Engineer: The target is a RidA family protein from Actinomycetes.

Target sequence: MRQLLSTNAAGIAAGTVAGNMVFTAASAIDVATMKRVSEADTIKDETRVILQRIERTLAEAGCTLRDLAKVTCFVSEEEHRLDFAAAWRDLLAPGPYPSRAMVRMDLVSDCRVQVDAIAVLPAGEGKDRR

Starting minibinder: SSPVERFLLEIVDAYVRRIAKSPDGARLAARGVPLAEVRAKMRRFVELQVGRHPNAGPQALSNRLDGFALDLIDAPSREAFDETVERHYAQP

Predicted starting complex, target first:
Amino acid sequence: MRQLLSTNAAGIAAGTVAGNMVFTAASAIDVATMKRVSEADTIKDETRVILQRIERTLAEAGCTLRDLAKVTCFVSEEEHRLDFAAAWRDLLAPGPYPSRAMVRMDLVSDCRVQVDAIAVLPAGEGKDRR
Amino acid sequence: SSPVERFLLEIVDAYVRRIAKSPDGARLAARGVPLAEVRAKMRRFVELQVGRHPNAGPQALSNRLDGFALDLIDAPSREAFDETVERHYAQP
């Protein structure tokens, strides 16, 4: 059965655990204002906020950003790709780096980046099952 | 040119515009690498990758382009820039 992580009052989970996989997504939205949080000024700052939010959800499941296996990344404009890619490489250094697809699309409010992520629990943490 | 190549060339143009507006552009110029050369090297990279991987999807090739672009702007010298180009061009 799925485990729900940090479910809010609307029944929306910050992430779910199913088997040895963790599913989550994040943007830098401030739900009180429906605007990007003030610390998400540059694309690099916004990426940092997103990774911090994902990291907090992964920590609830007993794993870290190093356990990311797959991400889908959204940018609101193609020109944001390079700054996002630079932040991504730096913040996840030294890897391992997850498989990544990057797609341009409109995002909520003034958000310029969003990340959907799948992590796999470490074998020593979640028992290796075949 | 193929639809995948056209997509990737649009990404190159977006990257060059961003580099032009950032400290990366000034650093490259200080190393003797004009922005027009950066654009030409990225466009050649796209041509090579599309030719070598006719069945590859645009996301896989854009990830390779991202790595190339970042390695170019991080190169600490003109010589390192040239070596980076050669290394990536030789990539299967």
């Amino acid at each position: 059965m799925r485990q729900l992580l940090s479910t809010n009052a609307a029944g929306i989970a910050a992430g779910t655990v199913a088997g040895n996989m963790v599913f989550t997504a994040a943007s830098a939205i401030d739900v009180a204002t429906m605007k990007r949080v003030s610390e998400a000024d540059t694309i690099k700052d916004e990426t940092r906020v997103i990774l911090q939010r994902i990291e907090r959800t992964l920590a609830e499941a007993g794993c870290t950003l190093r356990d990311l296996a797959k991400v889908t990344c959204f940018v609101s404009e193609e020109e944001h790709r390079l700054d996002f890619a630079a932040a991504w490489r730096d913040l996840l250094a030294p890897g391992p780096y997850p498989s990544r697809a990057m797609v341009r699309m409109d995002l909520v409010s003034d958000c310029r980046v969003q990340v959907d992520a799948i992590a796999v629990l470490p074998a020593g943490e979640g028992k290796d099952r075949r | 040119s193929s639809p995948v190549e056209r997509f990737l060339l649009e990404i190159v143009d977006a990257y060059v515009r961003r580099i032009a507006k950032s400290p990366d552009g000034a650093r490259l110029a200080a190393r003797g690498v004009p922005l027009a050369e950066v654009r030409a090297k990225m466009r050649r990279f796209v041509e090579l990758q599309v030719g070598r991987h006719p069945n590859a999807g645009p996301q896989a090739l854009s990830n390779r382009l991202d790595g190339f672009a970042l390695d170019l702007i991080d190169a600490p010298s003109r010589e390192a820039f040239d070596e980076t180009v050669e290394r990536h061009y030789a990539q299967p």

Analyst: All the structures and binding outcomes here are computed predictions, not measurements.

Engineer: The first design combines the binder swaps I11R, A14Y and Q59L. In helix 1, I11 touches target E78 and R81, and A14 touches target E78 and E79. In helix 4, Q59 rests on target A101 and hydrogen-bonds to the backbone of target M102. What happens?

Analyst: Predicted affinity falls, and no reliable bound arrangement emerges. Crowding in helix 1 or loss of the hydrogen bond could be responsible. The starting binder remains the parent, the best design so far, on which new swaps are made.

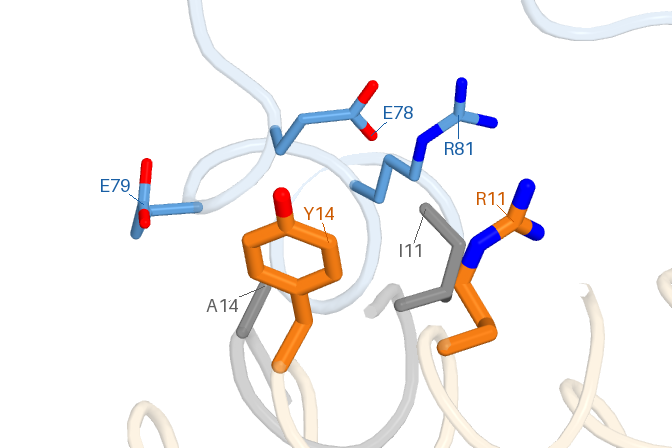
Binder swaps I11R and A14Y near target E78, E79 and R81, with old side chains gray, new ones orange and target residues blue. Each close-up shows one of several predicted models, with close polar atoms joined by dashes; only those that persist from model to model count as bonds in the text.

Engineer: What about A69L in helix 4, where the alanine only grazes target L82?

Analyst: Predicted affinity falls. The binder's placement becomes uncertain, so I can only infer that leucine lacks room here.

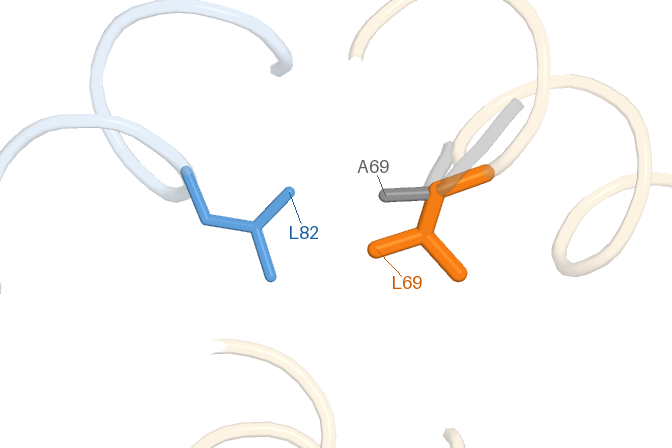
Binder swap A69L beside target L82.

Engineer: Binder L70, also in helix 4, lies against target L82, A85, A86 and R89. How does L70M fare?

Analyst: It lowers predicted affinity. Methionine keeps those contacts except L82, and binder D74 loses its salt bridge to target R89. A flexible, unbranched chain may fit this patch less snugly.

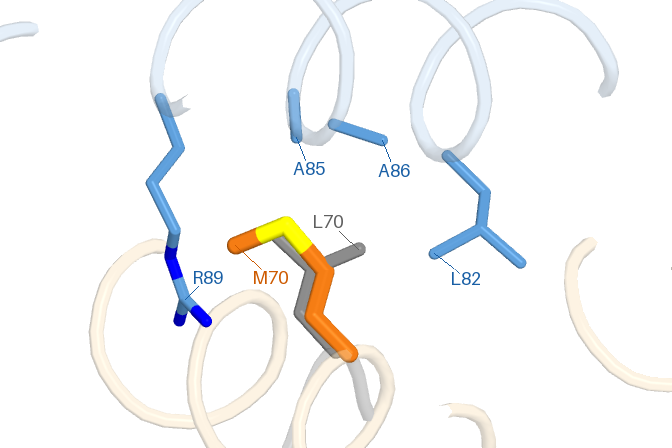
Binder swap L70M with target L82, A85, A86 and R89.

Engineer: And Y15W? That helix 1 tyrosine leans on target R81 and L82.

Analyst: Predicted affinity falls sharply, with no dependable pose to inspect. The larger ring system is probably too bulky for the space.

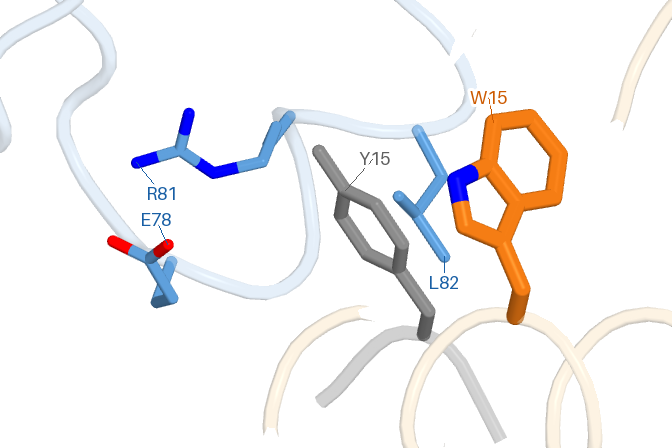
Binder swap Y15W near target E78, R81 and L82.

Engineer: Next come K21R, D66E and D71A. Binder K21 in helix 1 pairs with target E79. In helix 4, D66 touches target A85 and pairs with target R100, while D71 pairs with target R89.

Analyst: Predicted affinity is about level, so the parent stays. Binder E66 keeps the aspartate's contacts, R21 hardly reaches target E79, and A71 has no lasting contact. Binder I73 picks up target L82, while binder L70 leaves target R89. The lost salt bridges may be dispensable, or gains may offset losses.

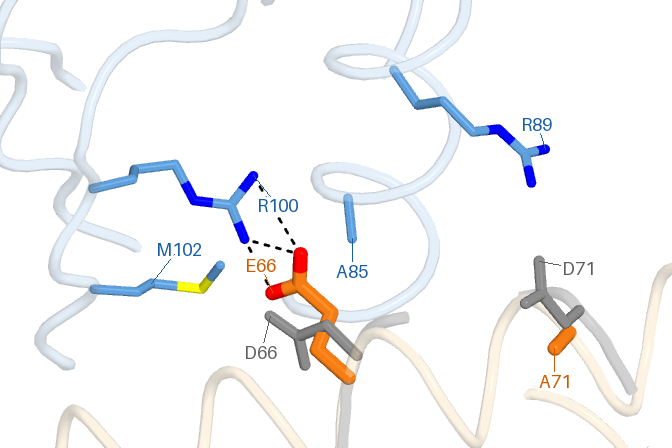
Binder swaps D66E and D71A with target A85, R89, R100 and M102.

Engineer: What do F7V, R18E and L70I do together? In helix 1, F7 brushes target E78 and R81, and R18 forms a salt bridge with target D83. Binder L70 covers the patch around target A85 and A86.

Analyst: There is a large fall in predicted affinity, and the complex is too uncertain to read. Glutamate facing target D83 would probably be repelled, but no swap can be blamed individually.

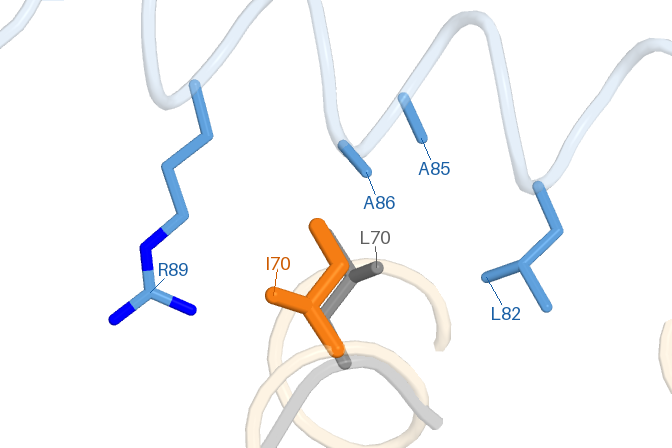
Binder swap L70I with target L82, A85, A86 and R89.

Engineer: Take N63S, D66L and A69Q, all in helix 4. Binder N63 hydrogen-bonds to the backbone of target R100, D66 engages target A85 and R100, and A69 just reaches target L82.

Analyst: Predicted affinity falls steeply, without a trustworthy pose. Leucine cannot form the salt bridge and serine may be too short for the backbone bond, so losing hold of target R100 is one plausible cause.

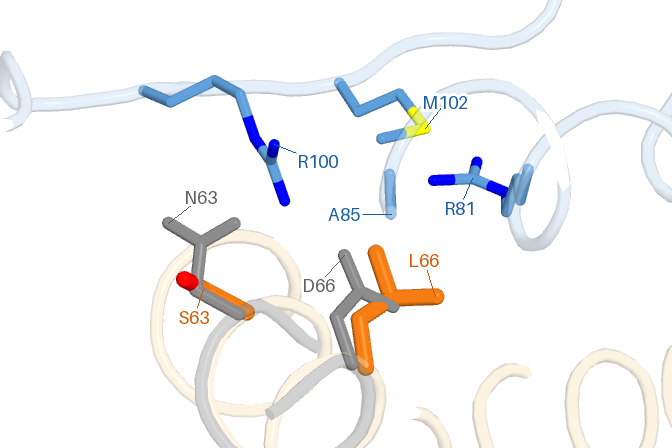
Binder swaps D66L and N63S near target R81, A85, R100 and M102.

Engineer: How about L70I, D74R and E83A? Binder L70 touches target L82, A85, A86 and R89, and D74, a turn along helix 4, pairs with target R89. Binder E83 in helix 5 has no persistent target contact.

Analyst: Predicted affinity rises, and all three swaps enter the new parent. Binder I70 sits on target A85, A86 and R89, while binder I73 takes up target L82. Binder R74 forms a salt bridge with target D90, despite lying near the positive target R89. The new pairing and the repacking could both help, though this design cannot separate them.

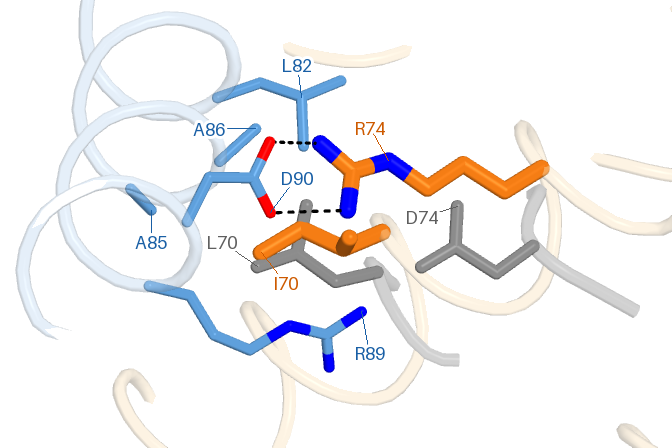
Binder swaps L70I and D74R with target L82, A85, A86, R89 and D90.

Engineer: What if that arginine, paired with target D90 and close to target R89, is changed by R74H?

Analyst: Predicted affinity falls. Histidine only skims target R89, and the bridge to D90 is gone. Being shorter and mostly neutral, it probably lacks both the reach and the charge.

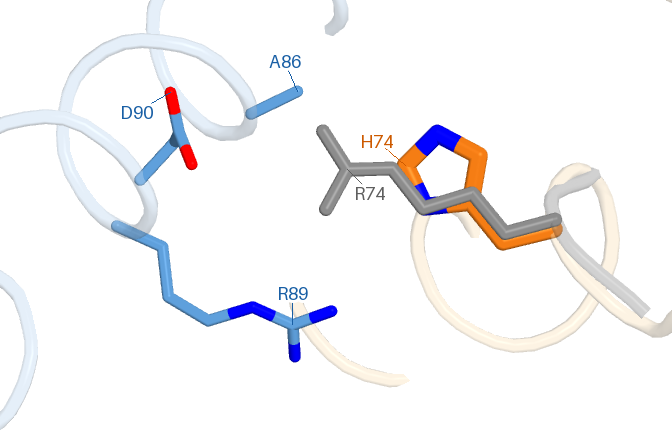
Binder swap R74H near target A86, R89 and D90.

Engineer: Consider I11E, Y15M and I70D. Binder I11 contacts target R81, Y15 contacts target R81 and L82, and I70 contacts target A85, A86 and R89.

Analyst: Predicted affinity falls a long way, and the binder has no convincing placement. Burying aspartate against the target's alanines would be costly, since they cannot replace the water it gives up, but the other swaps may contribute.

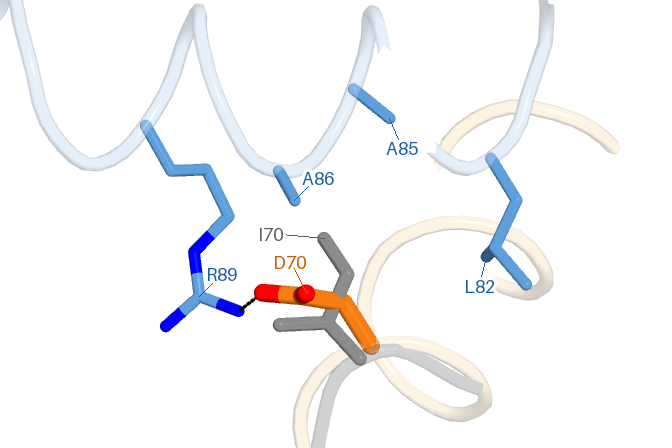
Binder swap I70D with target L82, A85, A86 and R89.

Engineer: And I70L alone, restoring leucine where isoleucine meets target A85, A86 and R89?

Analyst: That brings a fall in predicted affinity. Leucine keeps target A86 and R89 but misses A85, while binder R17 gains packing against target E79. Isoleucine, which branches nearer the backbone, seems to match this surface better.

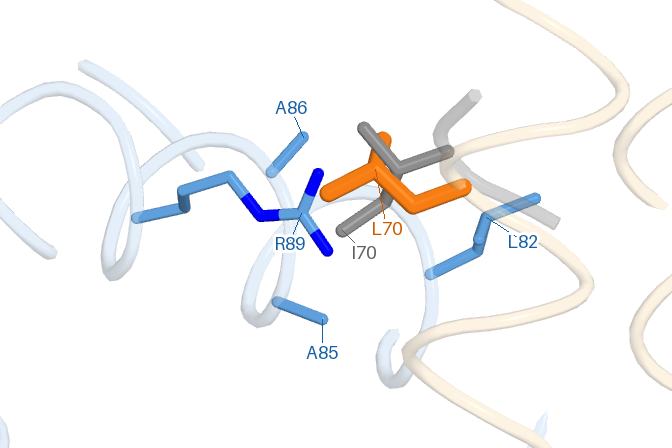
Binder swap I70L with target L82, A85, A86 and R89.

Engineer: Binder R17 in helix 1 has a salt bridge to target E79. What does R17N do?

Analyst: Predicted affinity hardly moves, and the parent is kept. Asparagine makes no stable target contact, while binder I11 gains one with target E78. This bridge appears to add little, as is common when water competes for the charges.

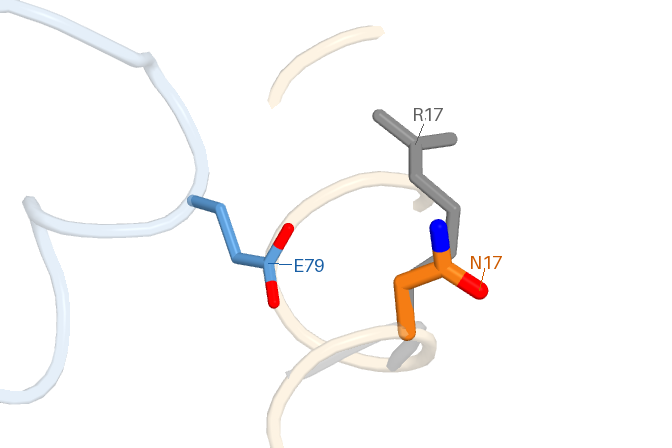
Binder swap R17N beside target E79.

Engineer: Its neighbor R18 pairs with target D83. How does R18Y turn out?

Analyst: Predicted affinity falls heavily. Tyrosine still touches target D83 and hydrogen-bonds to it, but carries no charge. That suggests the ionic pairing matters here, beyond simple contact.

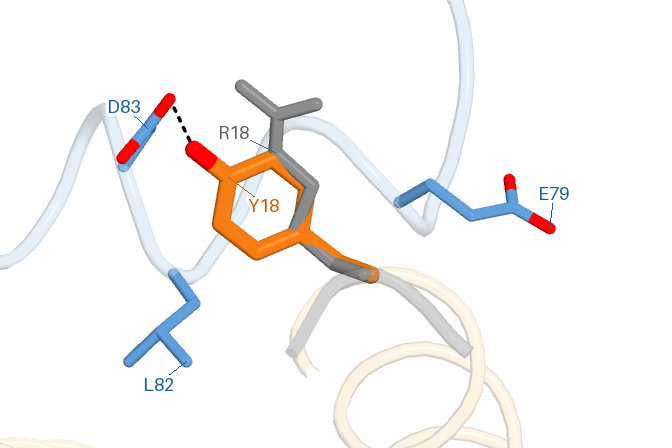
Binder swap R18Y near target E79, L82 and D83.

Engineer: What about Y15M by itself, replacing the ring that lies against target R81 and L82?

Analyst: Predicted affinity rises, making this design the parent. Methionine rests against target R81, and binder D66 gains a salt bridge to that same arginine. A slimmer side chain may let R81 settle toward D66, which would also fit the poor result with tryptophan.

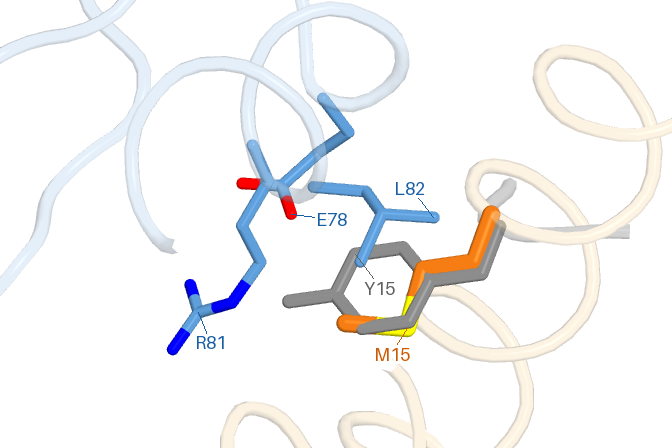
Binder swap Y15M near target E78, R81 and L82.

Engineer: Now N63Q, I70L and R74E. Binder N63 bonds to the backbone of target R100, I70 covers target A85, A86 and R89, and R74 pairs with target D90.

Analyst: Predicted affinity falls sharply, although the contacts look plausible. Binder Q63 keeps the backbone bond and packs against target R100, L70 covers the patch plus target L82, and E74 pairs with target R89 instead of D90. The contacts alone don't explain so large a fall, but the single swaps at 70 and 74 point the same way.

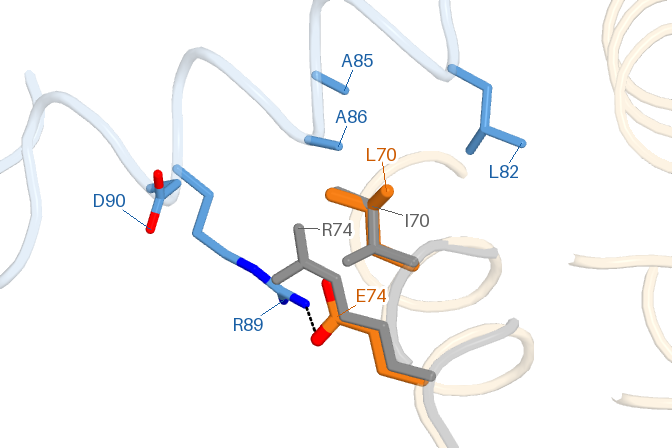
Binder swaps I70L and R74E with target L82, A85, A86, R89 and D90.

Engineer: Another design has I11A, I70Y and R74E. Binder I11 touches target R81, I70 sits over target A85, A86 and R89, and R74 reaches target D90.

Analyst: The fall in predicted affinity is large, and no bound geometry is credible. Alanine offers less packing, tyrosine may overfill the patch, and glutamate cannot pair with target D90. Any of these could contribute.

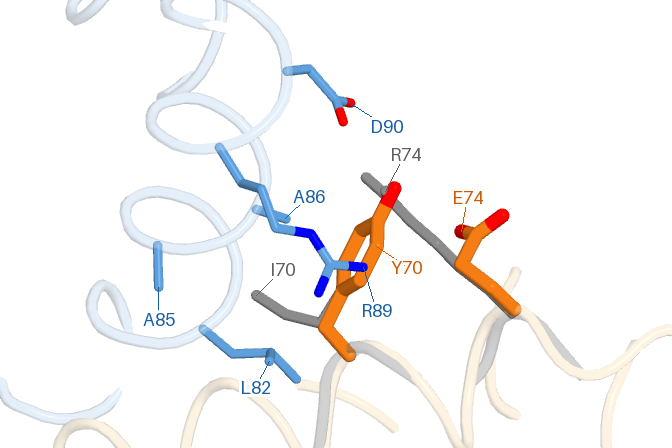
Binder swaps I70Y and R74E laid onto the parent's pose, with target L82, A85, A86, R89 and D90.

Engineer: Binder S62 in helix 4 hydrogen-bonds to target R81. What follows from S62A?

Analyst: Predicted affinity rises, and the swap is carried into the parent. Alanine only grazes target R81, so its contacts don't explain the gain. It favors helices more than serine does, which might outweigh the lost bond.

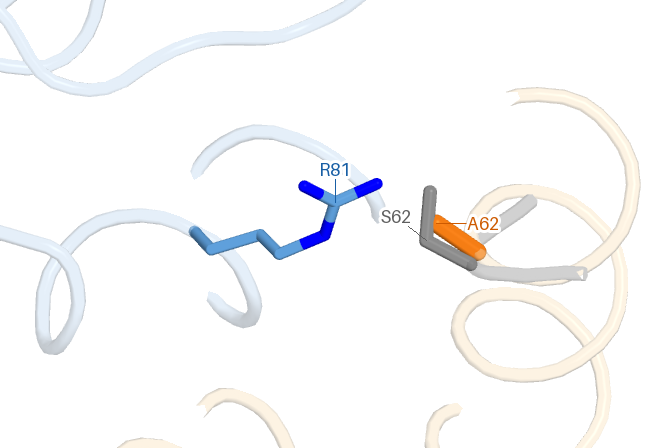
Binder swap S62A beside target R81.

Engineer: What about A14G, R18K and A62L? Binder A14 nestles against target E78 and E79, R18 packs and pairs with target D83, and A62 lightly touches target R81.

Analyst: Predicted affinity falls steeply. Binder K18 keeps the salt bridge and L62 packs against target R81, but G14 loses steady contact. Binder I11 and M15 come away from target R81 and L82 respectively, and binder D66 loses its bridge to R81. Glycine may loosen helix 1, or leucine may displace target R81; lysine's own effect is unresolved.

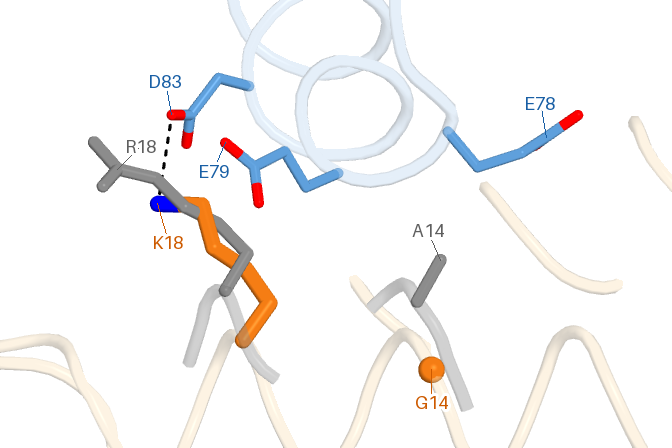
Binder swaps R18K and A14G near target E78, E79 and D83.

Engineer: Which design comes out best overall?

Analyst: The one carrying Y15M, S62A, L70I, D74R and E83A. Its predicted affinity is far above the starting binder's, and its interface is modelled with confidence.

Final sequence: SSPVERFLLEIVDAMVRRIAKSPDGARLAARGVPLAEVRAKMRRFVELQVGRHPNAGPQALANRLDGFAIDLIRAPSREAFDATVERHYAQP

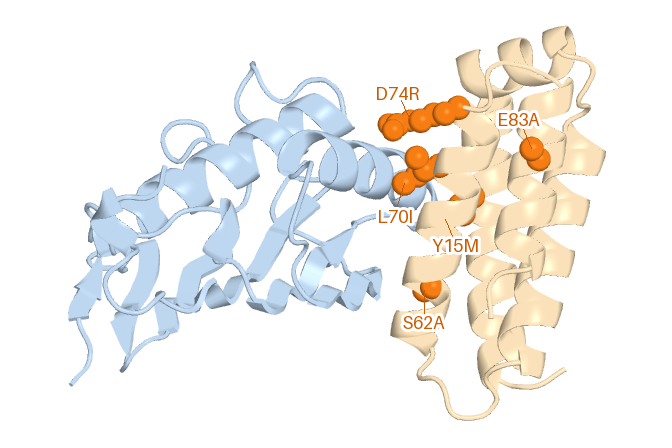
The whole final complex, with the target pale blue, the binder pale orange and side chains that differ from the start as orange spheres.

Engineer: So what does this target want from a binder?

Analyst: The predictions favor moderately sized nonpolar side chains along the target helix from E78 to D90, flanked by matching charges. In binder helix 1, I11 and A14 cover target E78, E79 and R81, while M15 and I19 meet target L82, joined by I73 from helix 4. Methionine is preferred to the aromatic rings tried at 15. At 70, over target A85 and A86, isoleucine is preferred to leucine, and leucine to methionine. Alanine suits 62 and 69.

The best-supported charges are binder R18 facing target D83 and binder R74 facing target D90, whereas salt bridges to target E79 seem to matter less. Binder D66 pairs with target R81 and R100, and D71 with target R89. Binder Q59 and N63 hydrogen-bond to the target strand's backbone at M102 and R100. These four positions change only alongside others, so their individual worth is uncertain, as is that of E83A.

The predictions argue against extra bulk at binder 15 or 69 and against giving up the positive charge at 18 or 74. More tentatively, since the evidence comes from combined swaps, they disfavor glycine at 14 and a charged or aromatic side chain at 70.